# A nanobody against a bacterial MIP18 family-like domain-containing protein

Target sequence: MGVESDEQYRQGTGRMTDQVQNREESLREALRVVIDPEIGMNVVELGLIRGIEIHEDRAHITMIMTTPFCPYAPQLLEQVRRTAQEFLNLPTTIEMGLEMWDPSMMEDGAADDWGLF

Starting nanobody (VHH), numbered sequentially rather than by an antibody scheme: EVQLVESGGGLVQPGGSLTLSCAASGFTFSSSRMAWYRQAPGKKRELVAYIFGFGLAGYMDSVKGRFTISRDNAKNSVYLQMNSLRAEDTAVYYCAKPAGDRFSTRVEKMGYWGQGTLVTVSS

A model of the two together, with the target as the first chain:
């Protein structure tokens, strides 16, 4: 009981840090359901999710698009925002980042089917 | 039904230029990815270039800087401008459209092909 309490306190502090990191990682996994309709690949493997901020009472996501004039950008942004809000059970906002997307931003292995550039 | 019809092949001297065209019908062209492949005698069909509906394009290394893929969504057409042609560019060139929604350049993921147009670069 006492030893478990001490380990639980140390694990609890580490668990809080790990739980925040795990929530960000779990959110990234949840966002893989959101598909870029022009490429047919998910927004996470494409590297479109550039920032995740999870606070006690809210979350904020920074996302980019594969092209600056994507006609689906508003719908895709809202889909990511809503998916994140439902997963986190927190009020969630989203903004479009300023980075220009490049295929090198994709996760390792995601570009295997793209061939040589 | 999806139809892809290539044109513009022919005999050309090394260093010369050709423009290939592919007329597409039977699908929503403006949102579809398109690609050019080629097959030289005795070789496997290989990717040459691809283009997304929004215009992002990619090229195999051996043609980069010499070939340009483009599209005209109003005419449902995709083009391949070939400059500085070499004997090694001799092949049948094929226009292709993927079968599925996920992007891939793998030959087996292409669902629709044109009949091909022959390009001969005579040295």
């Amino acid at each position: 009981m006492g030893v478990e309490s001490d380990e639980q306190y140390r694990q609890g502090t580490g668990r809080m840090t790990d739980q925040v990191q795990n929530r960000e990682e779990s959110l990234r996994e949840a966002l893989r359901v959101v598909i870029d309709p022009e490429i047919g690949m998910n927004v996470v493997e494409l590297g479109l999710i550039r920032g995740i901020e999870i606070h006690e009472d809210r979350a904020h996501i920074t996302m980019i698009m594969t092209t600056p004039f994507c006609p689906y950008a508003p719908q895709l942004l809202e889909q990511v925002r809503r998916t994140a809000q439902e997963f986190l059970n927190l009020p969630t906002t989203i903004e479009m980042g300023l980075e220009m997307w490049d295929p090198s931003m994709m996760e390792d292995g995601a570009a295997d089917d793209w061939g040589l550039f | 039904e999806v139809q892809l019809v290539e044109s513009g092949g022919g005999l050309v001297q090394p260093g010369g230029s050709l423009t290939l065209s592919c007329a597409a019908s039977g699908f929503t062209f403006s949102s579809s990815r398109m690609a050019w492949y080629r097959q030289a005698p005795g070789k496997k069909r290989e990717l040459v270039a691809y283009i997304f509906g929004f215009g992002l394009a990619g090229y195999m290394d051996s043609v980069k800087g010499r070939f340009t893929i483009s599209r005209d969504n109003a005419k449902n057409s995709v083009y391949l401008q070939m400059n500085s042609l070499r004997a090694e560019d001799t092949a049948v060139y094929y226009c292709a459209k993927p079968a599925g929604d996920r992007f891939s350049t793998r030959v087996e993921k292409m669902g629709y092909w044109g009949q091909g147009t022959l390009v001969t670069v005579s040295s």

The site lay mainly on two loop regions of the target: one around Glu38, Ile39 and Met41, next to the helical Glu45, and the C-terminal tail from Asp113 to Phe117. Both offered acidic and hydrophobic side chains along with exposed backbone. The nanobody met them chiefly through its CDR2 and CDR3 loops.

All structures and outcomes here were predicted, and none was tested experimentally. Each variant was built on, and compared with, the best design up to that point, called the template.

## The target's Ile39 loop

The p.Arg102Phe variant was predicted to bind less strongly than the template. In CDR3, Arg102 had rested against target Met41 and formed a salt bridge with target Glu45. The variant could not be placed reliably, but a neutral ring cannot pair with a carboxylate, which may account for the loss.

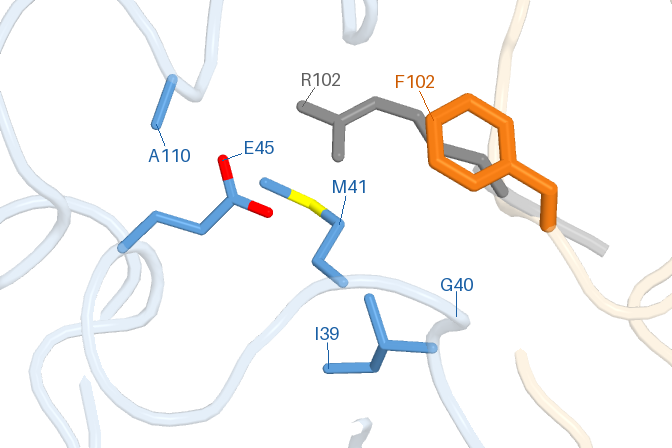
Binder p.Arg102Phe near target Met41 and Glu45, with the old side chain gray, the new one orange and target residues blue. In every panel, a dashed line is a polar contact in that particular model; the text goes by what most predictions agree on, which may be fewer bonds.

Our calculations indicated that p.Arg33Tyr, in CDR1, disfavored complex formation. Arg33 had hydrogen-bonded to the backbone of target Glu38 and Ile39. No dependable structure emerged with tyrosine, whose single hydroxyl probably could not replace the several donors of arginine.

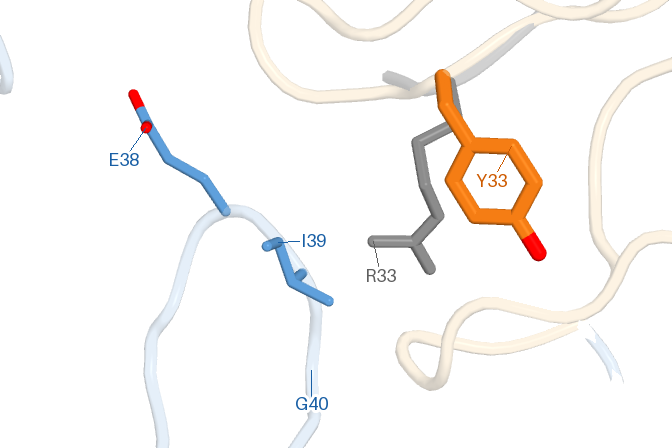
Binder p.Arg33Tyr, overlaid on the template's pose, near target Glu38, Ile39 and Gly40.

With p.Phe103Met applied in CDR3, binding was expected to weaken. Phe103 had lain against target Ile39 and Trp114 and shared a backbone hydrogen bond with Ile39. The variant's position was uncertain, so its contacts offered no explanation. The starting design remained the template.

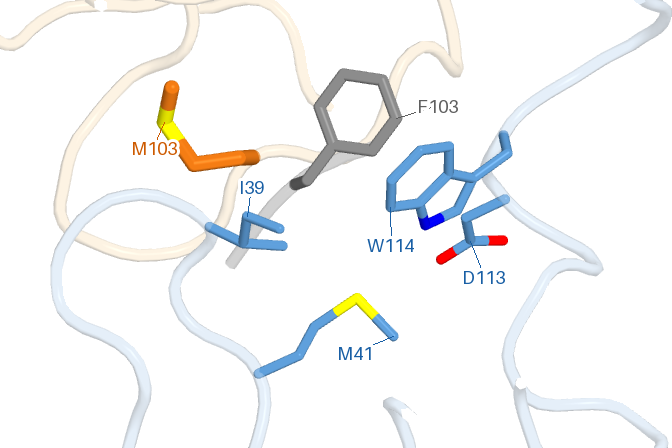
Binder p.Phe103Met, overlaid on the template's pose, near target Ile39 and Trp114.

## CDR2 and the charged residues of CDR3

According to the structural model, p.Phe54Tyr in CDR2 increased binding. The ring kept its packing against target Glu38 and Thr67, reached Pro71 and gained a hydrogen bond to Thr66, suggesting that this partly polar patch suited a hydroxyl. The backbone of binder Gly53 also bonded to target Glu38, while binder Tyr50 lost contact with target Phe117 and binder Thr105 lost its bond to target Gly115. This variant became the template.

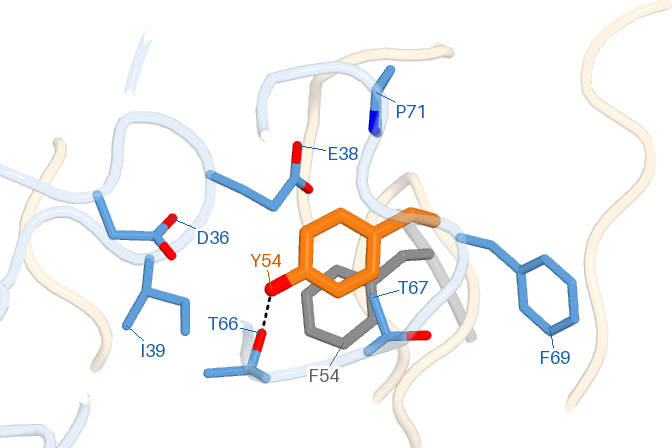
Binder p.Phe54Tyr with target Glu38, Thr66, Thr67 and Pro71.

Introducing p.Gly58Ile in CDR2 sharply lowered predicted binding. Gly58 had only grazed target Leu116. The variant had no reliable binding arrangement; a branched side chain may have been hard to accommodate in CDR2 as it then stood.

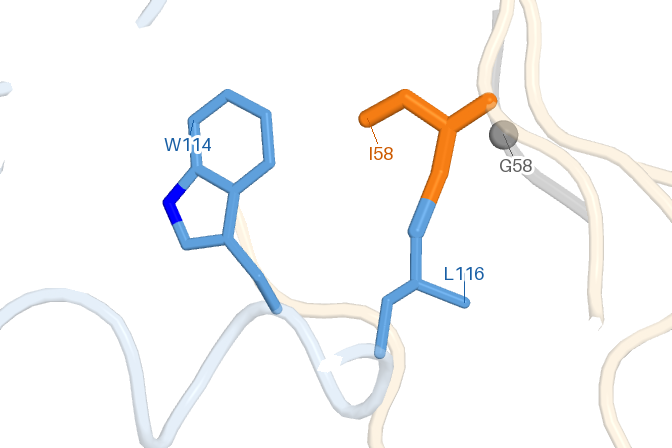
Binder p.Gly58Ile beside target Trp114 and Leu116.

The variant combining p.Gly58Val and p.Arg106Lys seemed, in the model, to bind far less strongly than the template. In CDR3, Arg106 had packed against target Asp113 and formed a salt bridge with it. Lysine kept the charge with fewer hydrogen-bond donors, while valine added bulk near target Leu116. The complex was poorly defined, and the two effects could not be separated.

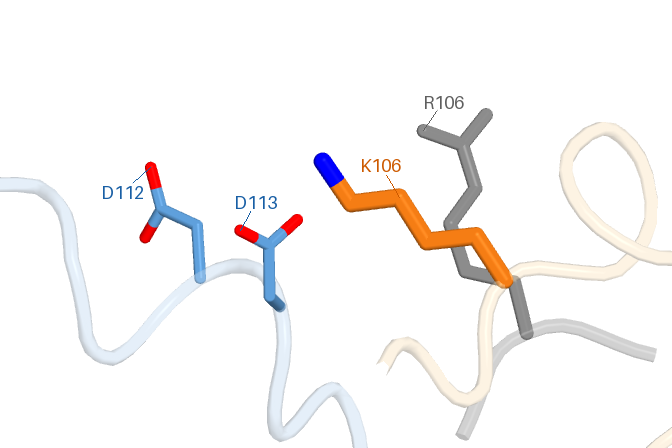
Binder p.Arg106Lys near target Asp112 and Asp113.

Calculations indicated that p.Asp101Ser with p.Arg102Tyr, both in CDR3, strongly disfavored complex formation. Asp101 had made only glancing contact with target Ile39 and Gly40. As with phenylalanine at 102, removing the charge opposite target Glu45 was a plausible cause, but no trustworthy structure was obtained and either mutation could have contributed.

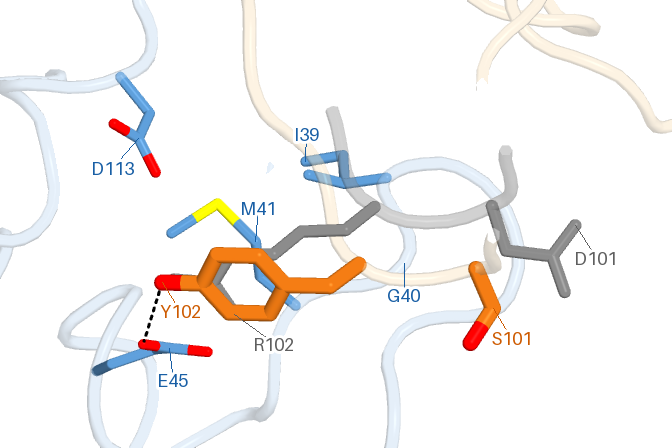
Binder p.Asp101Ser and p.Arg102Tyr with target Ile39, Gly40, Met41 and Glu45.

## Around target Glu38, Ile39 and Trp114

When p.Phe52Met was applied in CDR2, binding was expected to stay about the same. Phe52 had touched target Glu38, Ile39 and Trp114, whereas methionine touched only Glu38, and binder Ser104 lost a hydrogen bond to target Asp113. The contacts did not explain why this cost so little. The template kept Phe52.

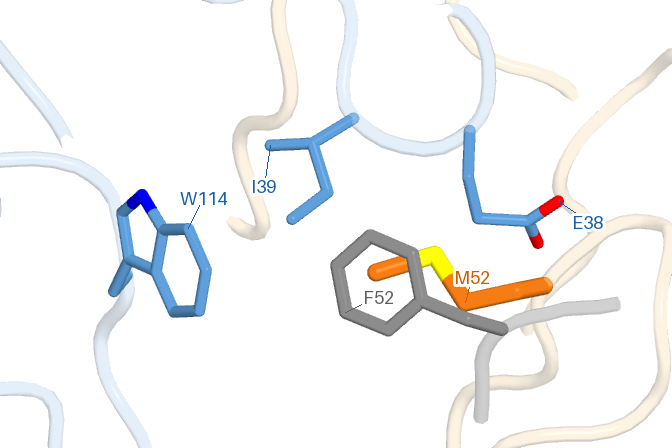
Binder p.Phe52Met with target Glu38, Ile39 and Trp114.

According to the model, p.Phe103Met, now made alongside Tyr54, increased binding. Methionine, hydrophobic but flexible, preserved the backbone bond to target Ile39 and the packing against Ile39 and Trp114. Binder Leu47 parted from target Leu116, and binder Ser104 lost its bond to target Asp113, so the contacts showed no clear source of the gain. Given its setback in the starting design, the mutation's value apparently depended on the residue at binder position 54. Met103 was carried forward.

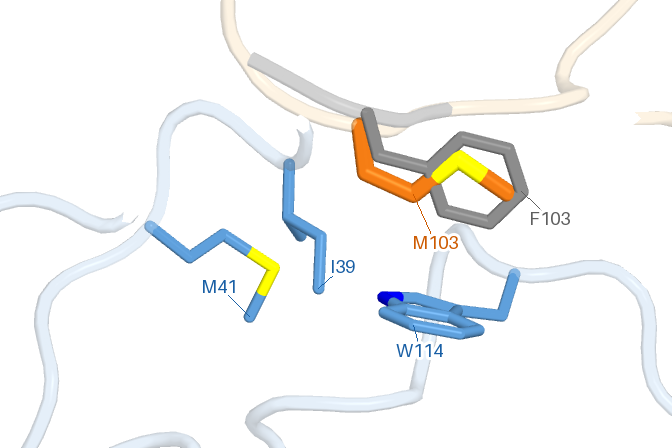
Binder p.Phe103Met with target Ile39, Met41 and Trp114.

Introducing p.Gly53Met in CDR2 raised predicted binding. Glycine had offered target Glu38 only a backbone hydrogen bond; methionine kept it and added side-chain packing. Binder Tyr54 gained a backbone bond to Glu38 while giving up target Thr66 and Thr67, and binder Leu47 and Phe52 met target Leu116 and Phe117, respectively. A closer fit around Glu38 plausibly outweighed the losses, which included a bond from binder Thr105 to the backbone of target Trp114. This variant became the template.

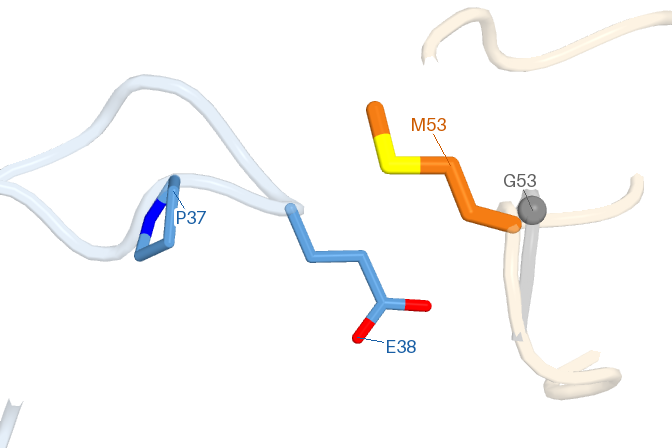
Binder p.Gly53Met beside target Pro37 and Glu38.

## The target's tail and the margins of the Ile39 loop

The p.Gly58Ile variant of this template was predicted to bind less strongly. Where glycine had skimmed target Leu116 and Phe117, isoleucine packed against Trp114 and Leu116. However, binder Leu47 lost target Leu116, and binder Tyr50 and Phe52 lost target Phe117. The added bulk seemingly displaced tail contacts without enough in return.

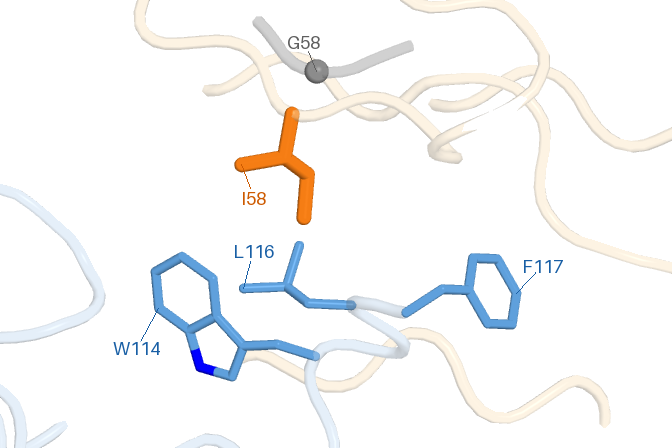
Binder p.Gly58Ile with target Trp114, Leu116 and Phe117.

Our calculations indicated that p.Asp101Leu heavily disfavored complex formation. Asp101 had scarcely met target Ile39 and Gly40, and the variant could not be positioned with confidence, so contacts did not explain the drop. The aspartate may have helped to shape CDR3.

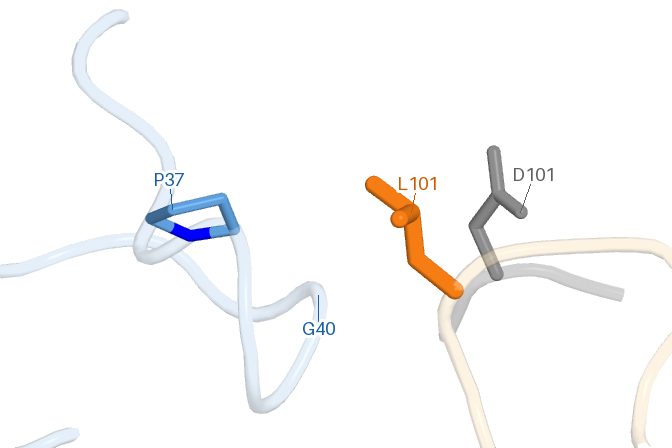
Binder p.Asp101Leu near target Pro37 and Gly40.

With p.Met53Tyr applied, binding was expected to weaken. Tyrosine still packed against target Glu38 and reached target Tyr72. It hydrogen-bonded to the Glu38 backbone, but the bonds to Glu38 from the binder's own backbone at 53 and 54 disappeared. The rigid ring may have shifted CDR2 in a way that flexible methionine did not.

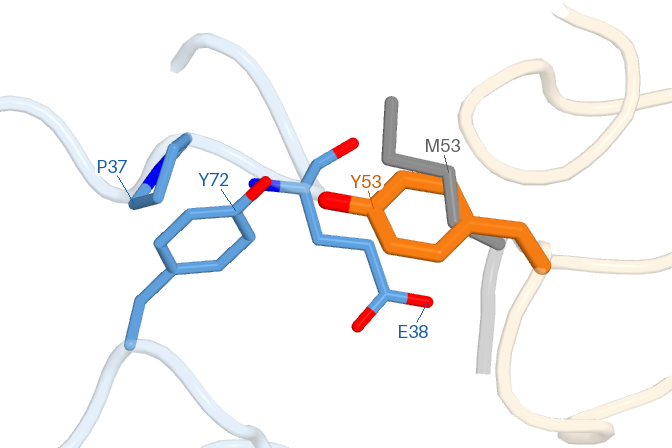
Binder p.Met53Tyr with target Pro37, Glu38 and Tyr72.

In the structural model, p.Met103Leu with p.Arg106Gly greatly decreased binding. Met103 had lain against target Ile39, Trp114 and Phe117, and Arg106 had paired with target Asp113. Branched leucine might have fitted poorly, and glycine removed a charge and could have loosened CDR3. No credible complex resulted, and neither mutation could be singled out.

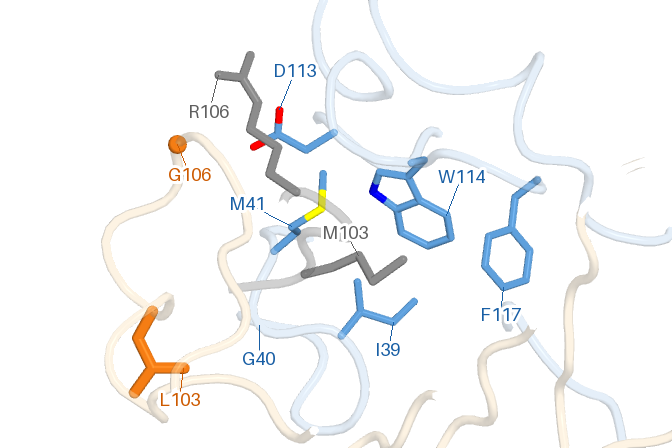
Binder p.Met103Leu and p.Arg106Gly, overlaid on the template's pose, near target Ile39, Asp113, Trp114 and Phe117.

Introducing p.Gly58Ala lowered predicted binding. The new methyl group turned a marginal contact with target Phe117 into packing, but binder Tyr50 lost that same residue and binder Ser104 lost its hydrogen bond to target Asp113. Even this small side chain appeared to cost more than it added.

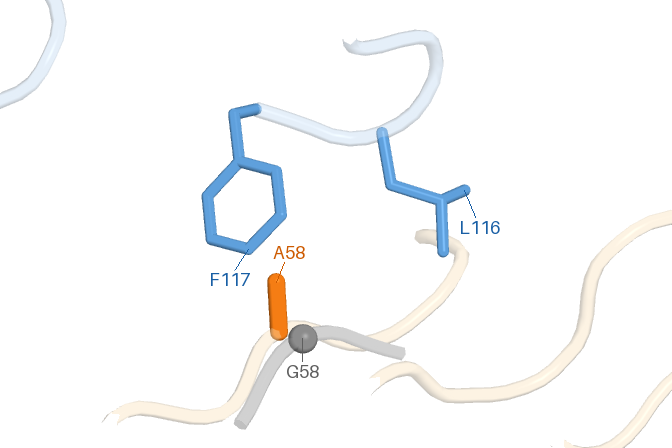
Binder p.Gly58Ala beside target Leu116 and Phe117.

The variant with p.Ala57Ile and p.Gly58Ile, both in CDR2, was predicted to bind more strongly than the template. Ala57 had brushed target Phe117, while Ile57 made no lasting target contact. Ile58 packed against target Trp114, and binder Leu56 newly reached target Trp101 and Trp114. The same contacts with target Leu116 and Phe117 were lost as with p.Gly58Ile alone on this template, so Ile57 perhaps compensated indirectly, by setting Leu56 against the two tryptophans. It was never tried without Ile58, and both mutations were kept.

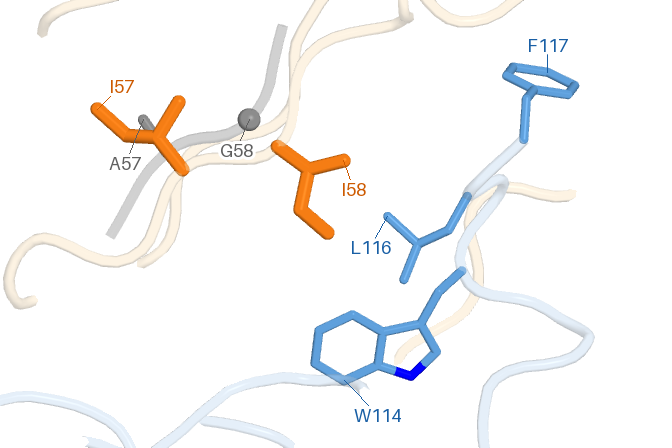
Binder p.Ala57Ile and p.Gly58Ile with target Trp114, Leu116 and Phe117.

## The whole interface

The best design carried p.Gly53Met, p.Phe54Tyr, p.Ala57Ile, p.Gly58Ile and p.Phe103Met. Its interface was modelled with confidence, and it was predicted to bind far better than the starting nanobody.

Final sequence: EVQLVESGGGLVQPGGSLTLSCAASGFTFSSSRMAWYRQAPGKKRELVAYIFMYGLIIYMDSVKGRFTISRDNAKNSVYLQMNSLRAEDTAVYYCAKPAGDRMSTRVEKMGYWGQGTLVTVSS

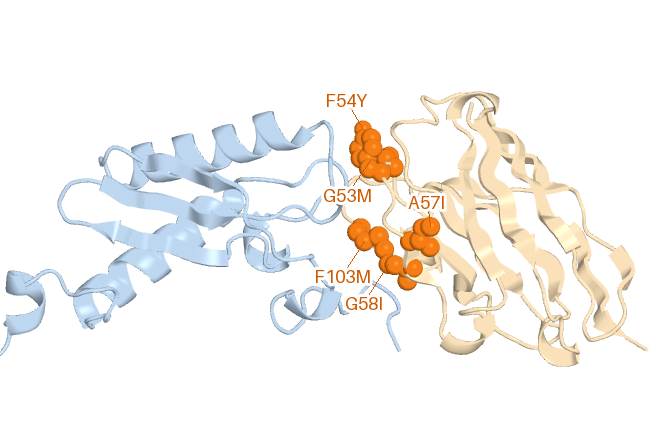
The final complex, with the target pale blue, the binder pale orange and side chains that differ from the start as orange spheres.

The predictions favored a binder that covered target Ile39 and Trp114 with hydrophobic side chains: Phe52 and Met103 against both, and Leu56 and Ile58 against Trp114, with Leu56 extending to target Trp101. Methionine was tolerated at 52, and helped at 103 only once Tyr54 was present. Around target Glu38, they favored flexible Met53 and aromatic Tyr54, each bonding through its backbone, with the tyrosine also resting on target Pro71 and Tyr72.

Polar contacts framed this core. Binder Arg33 bonded to the backbone of target Glu38 and Ile39, and binder Thr105 to that of target Asp113 and Gly115. Binder Arg102 paired with target Glu45, while binder Ser104 and Arg106 lay against target Asp113.

The predictions argued against aromatic replacements for binder Arg33 or Arg102, tyrosine at 53, leucine at 101, and enlarging Gly58 without Ile57 beside it. They also leaned toward keeping Arg106, although it was only ever changed together with another residue.